# A nanobody against a family 2 glycosyl transferase

Our target is a family 2 glycosyl transferase from Oceanospirillaceae.

Target sequence: MAPPAVKSEVGTPPVSVIIPIGPGETGPFRLIETLDLLPPSWEVICALCESRDDIALPLNKRIYTVISVKGRAIQMNTAAQLARGRALWFLHLDSVLTREMIHALEQGLASKSDALHYFRLAFASDGAGPMTLNAKGANLRSAWLGIPFGDQGLCLSATNFRALDGYCEKASYGEDHLLVWRARQMGLKLNGLDAELCTSARKYHQQGWWHLTLLYQWRWIRQALPQYLCLLSGQRKLRARLGK

Starting nanobody, numbered sequentially along the chain: QVQLVESGGGSVQAGGSLRLSCAASGYDLSTGLMGWFRQAPGKEREGVAALVPRSGKTYYADSVKGRFTVSLDNAKNTVYLQMNSLKPEDTALYYCAANGYVIQPWYLEDRYAYWGQGTQVTVSA

Predicted complex (target, then binder):
């Protein structure tokens, strides 16, 4: 006997993968091509700011797009509001997904469910200059200084993401960097996962390795200093207000 | 305290027309995505039509293309479904649904946040 009205019953996904896609980004979409590696219980939300016909998603009820007002942070926050996963995994479109990454994330979420997880950075060979130095620098920054960036595949519980009030929508750059600082100020531990995330280095070929390397170092240092001072001075205050 | 209330259902002979209305309270229909769904006896609920008010873009199930038209009256905060050339297979309970964000595909019913109670449409041969 068939039930008279059946609502879709979908178990709570362990992970919602959130992929922001900007209006100027064009194919080939490496990350989209690898979505079939994800466990079938995981959810994927592509966060756009306009309808696009050039993004070919697999026919799968757990994979869909959401369209919001333009802005990378706004797009990610909008997707996070609709996400049903216990954890949110933010991946940039130029990332290449591997089984090692999925396995490492599953282990990290199982053992350290309350941490902000990130991956070691590696660059594809499509850049210019000694990209190994940039990868080593970013990985040292993450491991030693506790400052991973969004290109390192940030993942944290949905509960913690909402407690952080999501990404800062007014930041002109570095919204992922600011999220990491707010997580540290709230007392979340960082967990470097034992897997590499490979991403594109084409900007270094197009704009010159030295120029971009110096620019990015200047940008993150400039952003980090006031956040570090806030961490030292505001963490006690914030914990007292929230810990009551 | 969002409420969506459907009206305009009823009985009609094949080939006839009906216009369904969905009035919203506590929610501005001019944003996001509006959808019409239907459930025939013994069948799963299916998407019928959708409207993105901001862009004016509309979507229709293949079974209703050319016969049904979705529209919005912003002043009345009401969405309409004009159903022409009705067939007995259009007999179903019709639901209005809304979401504050545009989603694609439009027919993913489990992604709509707000639902009405439904209005019955019966098409006799």
């Amino acid at each position: 006997m068939a039930p008279p009205a059946v609502k879709s019953e979908v178990g709570t996904p362990p992970v919602s993968v959130i992929i922001p896609i900007g209006p100027g980004e064009t194919g080939p979409f490496r990350l989209i091509e690898t979505l079939d590696l994800l466990p079938p219980s995981w959810e994927v939300i592509c966060a756009l700011c306009e309808s696009r016909d050039d993004i070919a998603l697999p026919l799968n009820k757990r994979i869909y797009t959401v369209i919001s007002v333009k802005g990378r942070a706004i797009q990610m926050n909008t997707a996070a509001q609709l996400a049903r996963g216990r954890a949110l995994w933010f991946l940039h479109l130029d990332s290449v997904l591997t089984r090692e990454m999925i396995h490492a994330l599953e282990q990290g979420l199982a053992s350290k469910s309350d941490a902000l997880h990130y991956f070691r950075l590696a660059f594809a060979s499509d850049g210019a200059g000694p990209m190994t130095l940039n990868a080593k620098g970013a990985n040292l920054r993450s491991a030693w200084l506790g400052i991973p960036f969004g290109d390192q595949g940030l993942c944290l519980s949905a509960t913690n993401f909402r407690a952080l009030d999501g990404y800062c929508e007014k930041a002109s750059y570095g919204e992922d960097h600011l999220l990491v600082w707010r997580a540290r100020q709230m007392g979340l531990k960082l967990n470097g996962l034992d897997a590499e995330l490979c991403t594109s280095a084409r900007k270094y070929h197009q704009q010159g390795w030295w120029h971009l390397t110096l620019l990015y170092q200047w940008r993150w240092i400039r952003q980090a200093l006031p956040q570090y001072l806030c961490l030292l001075s505001g963490q006690r205050k914030l914990r007292a207000r929230l810990g009551k | 305290q969002v409420q969506l209330v459907e009206s305009g259902g009823g009985s009609v002979q094949a080939g006839g027309s009906l216009r369904l209305s969905c009035a919203a309270s506590g929610y501005d229909l001019s944003t996001g995505l509006m959808g019409w769904f239907r459930q025939a006896p013994g069948k799963e609920r299916e998407g019928v039509a959708a409207l993105v008010p901001r862009s004016g873009k509309t979507y229709y199930a293949d079974s209703v293309k050319g016969r049904f038209t979705v529209s919005l009256d912003n002043a009345k905060n009401t969405v309409y479904l004009q159903m022409n050339s009705l067939k007995p297979e259009d007999t179903a309970l019709y639901y209005c649904a809304a979401n504050g964000y545009v989603i694609q595909p439009w027919y993913l019913e489990d992604r709509y946040a707000y639902w009405g109670q439904g209005t019955q449409v019966t098409v006799s041969a």

Every structure and every verdict on binding here comes from computation, not measurement.

## CDR3 along the target's strand and helix

Step one is V102T + D110E, and the variant ranks worse than the starting design. In the binder's CDR3, Val102 makes a backbone hydrogen bond with the target's Ile67 and rests against it, while Asp110 forms a salt bridge with the target's Arg84. Threonine keeps valine's shape but adds a hydroxyl, and glutamate moves the charge farther out. The variant cannot be placed reliably, so either mutation could be responsible.

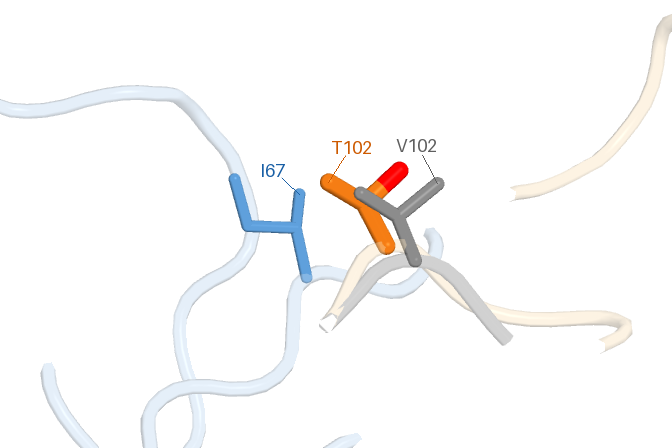
V102T beside the target's Ile67, with the old side chain gray, the new one orange and target residues blue. The close-ups each come from a single predicted structure, whose polar contacts are dashed; the description keeps to bonds found in a majority of the models.

Step two, Y101F + L108K, gives a much poorer predicted binder. The binder's Tyr101 lies against the target's Val66, Thr78 and Leu82 and hydrogen-bonds to Gln81, and phenylalanine lacks its hydroxyl. The binder's Leu108 leans on the target's Lys61 and Tyr64, so a lysine there could bring like charges together. With no dependable pose, we cannot separate the two effects.

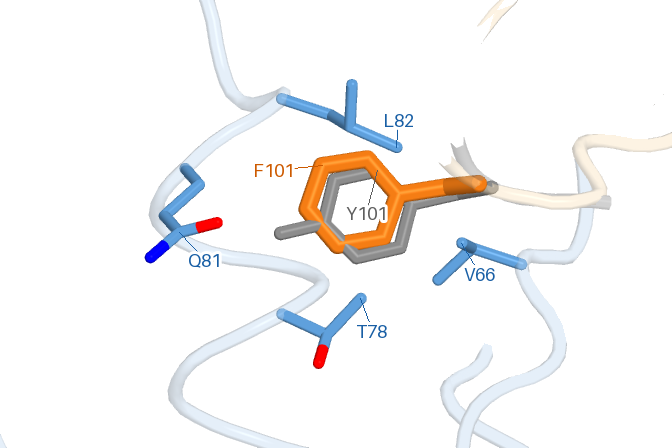
Y101F, overlaid on the earlier pose, among the target's Val66, Thr78, Gln81 and Leu82.

Next comes V102L + I103Y + P105R + R111I, which scores far below the current lead. The binder's Ile103 and Pro105 only graze the target around Tyr64, but Arg111 lies against Tyr64 and Arg84 and forms a salt bridge with Glu43. Isoleucine cannot make that bridge, and the other mutations may crowd or reshape the loop. No clear binding mode emerges.

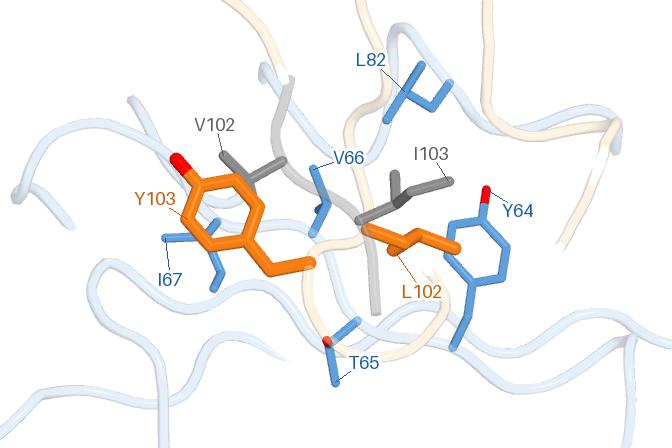
I103Y and V102L, overlaid on the earlier pose, near the target's Tyr64 to Ile67 and Leu82.

With Q104N + D110Q, the modelled interaction gets much weaker. The binder's Gln104 hydrogen-bonds to the target's Ser51 and Thr65, and also pairs with the Thr65 backbone. Asparagine has a shorter reach, while glutamine at 110 gives up the charge facing Arg84. Either might explain why the placement becomes uncertain.

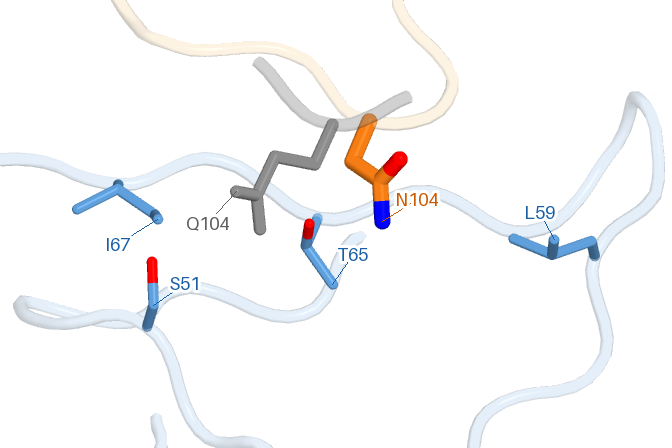
Q104N near the target's Ser51, Leu59, Thr65 and Ile67.

Step five, V102M + P105L, is predicted to be very harmful, and the nanobody has no settled position. Val102 and Pro105 lie in the stretch that pairs with the target's strand. Valine favors an extended backbone and proline restricts it, so their replacements may loosen the loop, though the contacts alone do not tell us.

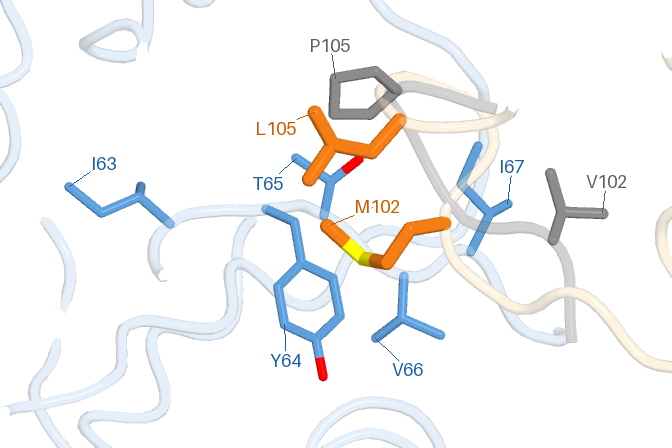
V102M and P105L, overlaid on the earlier pose, along the target's Ile63 to Ile67.

## Around Glu43 and Arg84

Q104H + L108I + D110K + R111Y ranks far worse than the current lead, with no trustworthy pose. Lysine at 110 puts a positive charge where the target's Arg84 had an acidic partner, and tyrosine at 111 cannot form the salt bridge to Glu43. Those are plausible costs, but the binder's contacts with Ser51, Thr65 and Lys61 may suffer too.

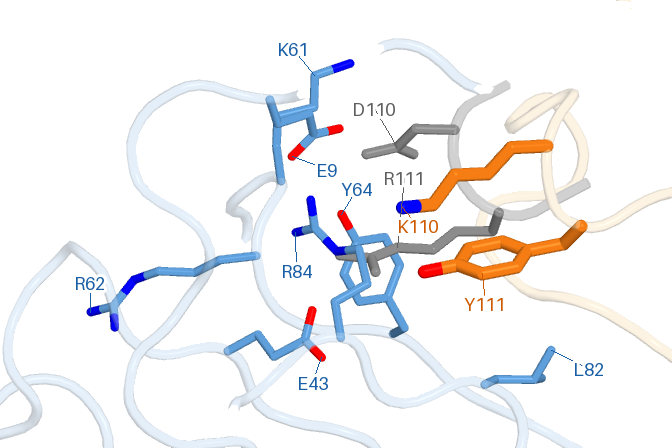
R111Y and D110K near target residues including Glu43, Tyr64 and Arg84.

Step seven, Y101W + I103F + D110S + R111D, is also a far poorer predicted binder. Both salt bridges lose their binder partners, and Asp111 would face the like charge of the target's Glu43. Larger rings at 101 and 103 may also fit badly near Leu82. The complex is too uncertain to show which matters most.

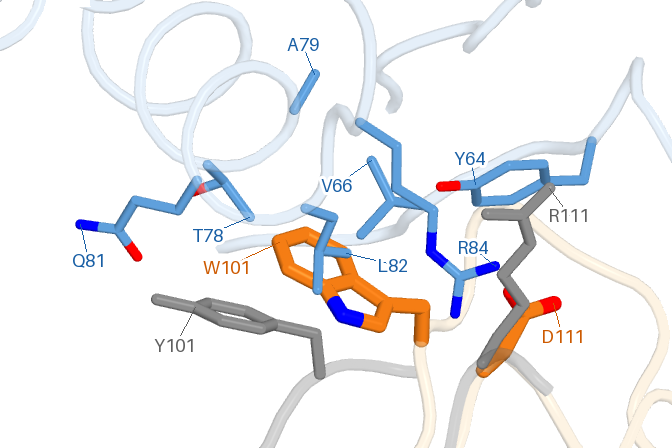
Y101W and R111D, overlaid on the earlier pose, near target residues including Val66, Leu82 and Arg84.

## CDR3 and the neighbouring loops

M34I + Y101F scores above the starting design and becomes the current lead. Phe101 gives up the hydrogen bond to the target's Gln81 but now rests against that residue, along with Val66, Thr78 and Leu82. A plain aromatic ring appears to suit this largely nonpolar patch. Position 34, in CDR1, has no lasting target contact before or after, though it could act indirectly. Looking back at step two, suspicion now shifts toward L108K.

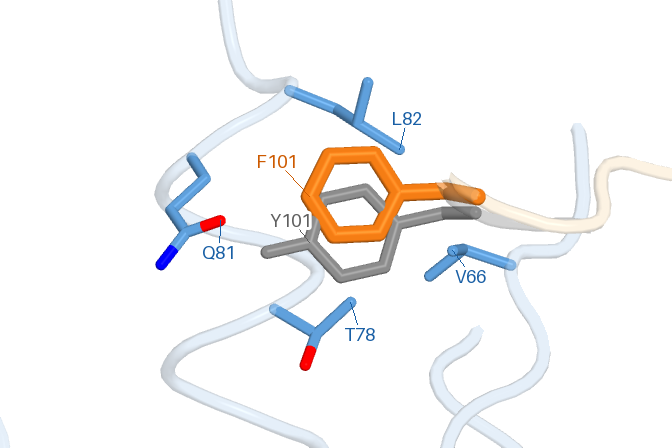
Y101F against the target's Val66, Thr78, Gln81 and Leu82.

In step nine, L33Q + V52I + R54G + V102N, the modelled interaction gets stronger, and we carry all four mutations forward. The CDR1 and CDR2 positions make no steady target contact in either form. Asn102 keeps valine's backbone hydrogen bond and packing with the target's Ile67, so this position need not be hydrophobic.

The contacts that change lie elsewhere. The binder's Lys57 replaces Gln104 as the hydrogen-bond partner of Ser51, Ile103 settles against Leu82, and Pro105 meets Leu59. That suggests a subtle reseating, which we cannot assign to any one mutation.

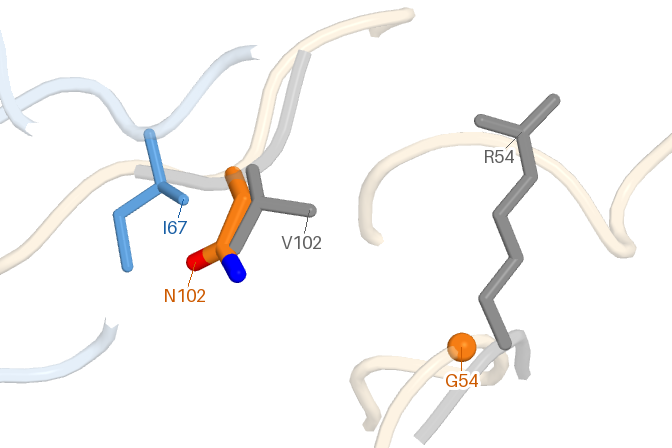
V102N and R54G, shown with the target's Ile67.

K57N + D110K is predicted to be very harmful relative to this lead. Asparagine may be too short to reach the target's Ser51 from CDR2, and Lys110 again turns the attraction to Arg84 into likely repulsion. No reliable pose remains to test either idea.

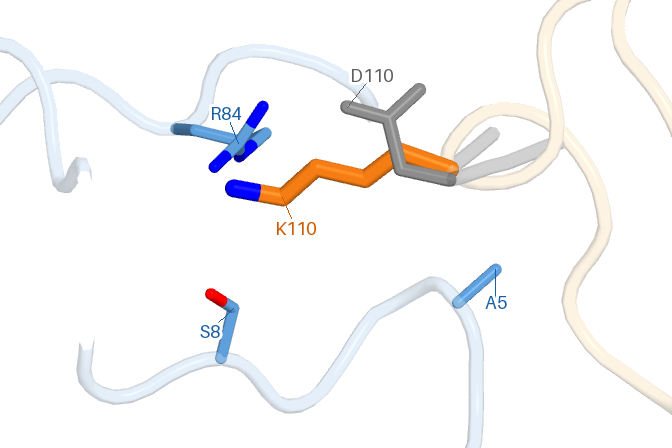
D110K, overlaid on the earlier pose, near the target's Ala5, Ser8 and Arg84.

N99T + I103L makes a better predicted binder, which takes over as the current lead. Neither residue at binder position 99 holds a steady target contact. Ile103 lay against the target's Tyr64 and Leu82, whereas Leu103 lies against Val66 and Leu82, the patch that Phe101 also covers. Moving the side chain's branch point may improve that fit, although N99T could contribute by shaping the loop.

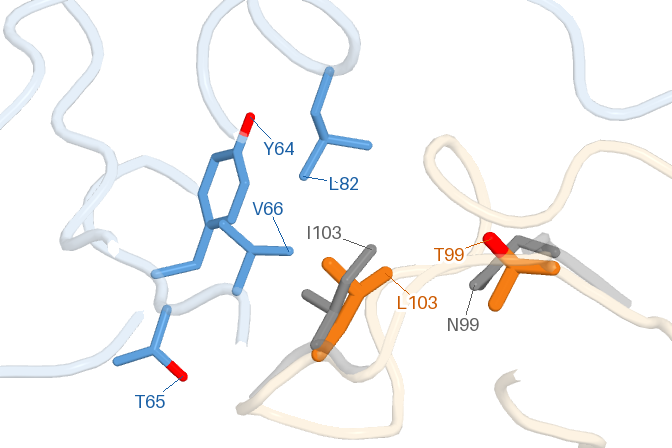
I103L and N99T, with the target's Tyr64, Thr65, Val66 and Leu82.

## The surface around Tyr64 and Leu82

Step twelve, F101M + N102R + R111H + Y112W, scores far below the current lead and cannot be positioned with confidence. In the lead, Arg111 bridges to the target's Glu43, hydrogen-bonds to Tyr64 and lies against Tyr64, Leu82 and Arg84. Histidine, shorter and mostly neutral, is unlikely to do all that. The variant also loses the ring at 101 and adds bulk both at 102, beside Ile67, and at 112, which had no steady contact.

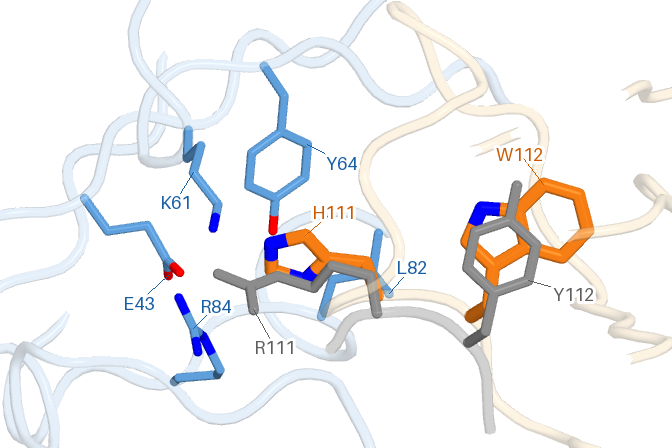
R111H and Y112W near the target's Glu43, Lys61, Tyr64, Leu82 and Arg84.

With F101M + L103V + P105T + L108Q, the modelled interaction becomes much weaker. All four original residues provide nonpolar packing: Phe101 and Leu103 on the target's Val66 and Leu82, Pro105 on Leu59, Asn60 and Tyr64, and Leu108 on Lys61 and Tyr64. More flexible, smaller or more polar replacements probably erode that fit, and no convincing pose is found.

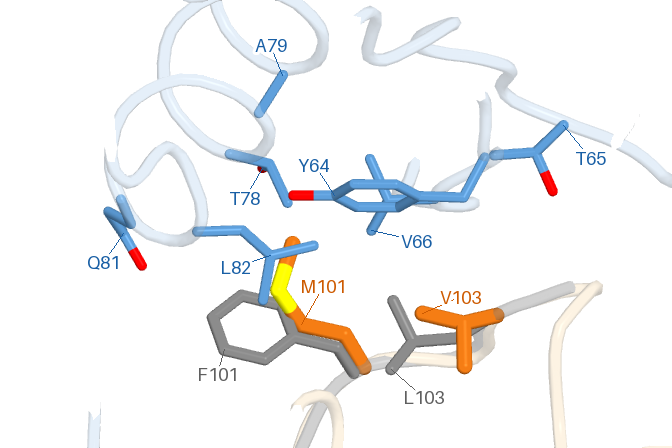
F101M and L103V, overlaid on the earlier pose, near target residues including Val66, Thr78 and Leu82.

L108K + Y112R ranks far worse than the current lead, leaving the binding mode unresolved. The binder's Tyr112 has no steady target contact, while Leu108 rests on Lys61 and Tyr64. This echoes step two and suggests that lysine sits badly beside the target's Lys61, although Arg112 adds positive charge of its own.

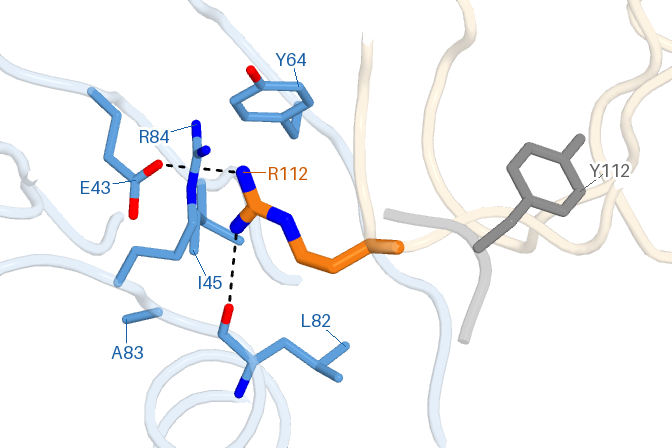
Y112R near target residues including Glu43, Tyr64 and Arg84.

Step fifteen, F101R + R111S, is predicted to do great harm. Arginine brings a charge to the Val66 and Leu82 patch that the binder's phenyl ring covered, and serine is too small to reproduce Arg111's links to Glu43 and Tyr64. Either could account for the lack of a dependable pose.

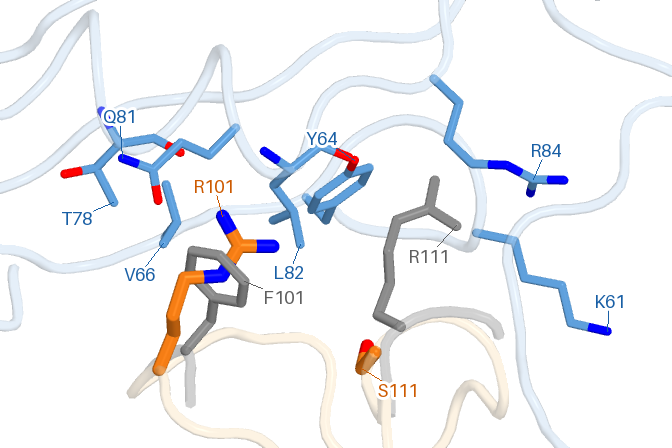
F101R and R111S, overlaid on the earlier pose, near target residues including Tyr64, Val66, Leu82 and Arg84.

## What this target wants

The best design comes from step eleven and carries L33Q + M34I + V52I + R54G + N99T + Y101F + V102N + I103L. It is a far better predicted binder than the starting nanobody, and its interface is modelled with confidence.

Final sequence: QVQLVESGGGSVQAGGSLRLSCAASGYDLSTGQIGWFRQAPGKEREGVAALIPGSGKTYYADSVKGRFTVSLDNAKNTVYLQMNSLKPEDTALYYCAATGFNLQPWYLEDRYAYWGQGTQVTVSA

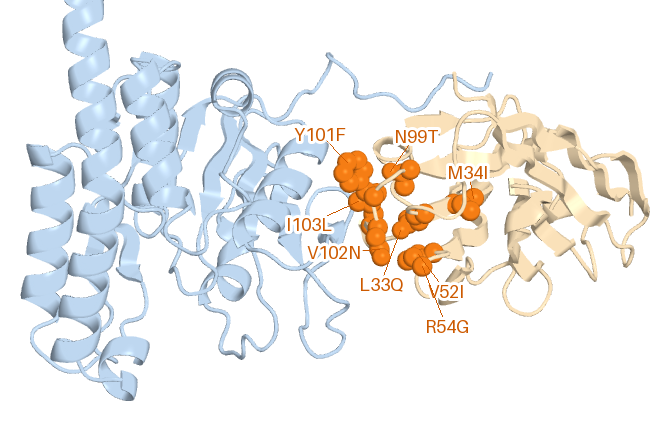
The whole final complex, with the target pale blue, the binder pale orange and side chains that differ from the start as orange spheres.

The predictions favor a CDR3 that pairs with the target's strand, through backbone hydrogen bonds from binder positions 102 and 104 to Ile67 and Thr65. The best design uses asparagine and glutamine there. Beside them, the predictions favor a phenyl ring at 101 and leucine at 103 over the target's Val66 and Leu82, with Pro105 and Leu108 packed around Tyr64. They also favor complementary charges, with the binder's Asp110 facing Arg84 and its Arg111 facing Glu43. At the edges, the binder's Lys57 hydrogen-bonds to Ser51 and its framework Trp115 rests on Ala5.

The predictions argue against positive charge at 101, 108 or 110 and against large rings at 103. Every variant that replaces Gln104, Pro105, Leu108, Asp110 or Arg111 ranks worse. Because each step combines mutations, these are patterns across variants, and no single substitution's effect is established.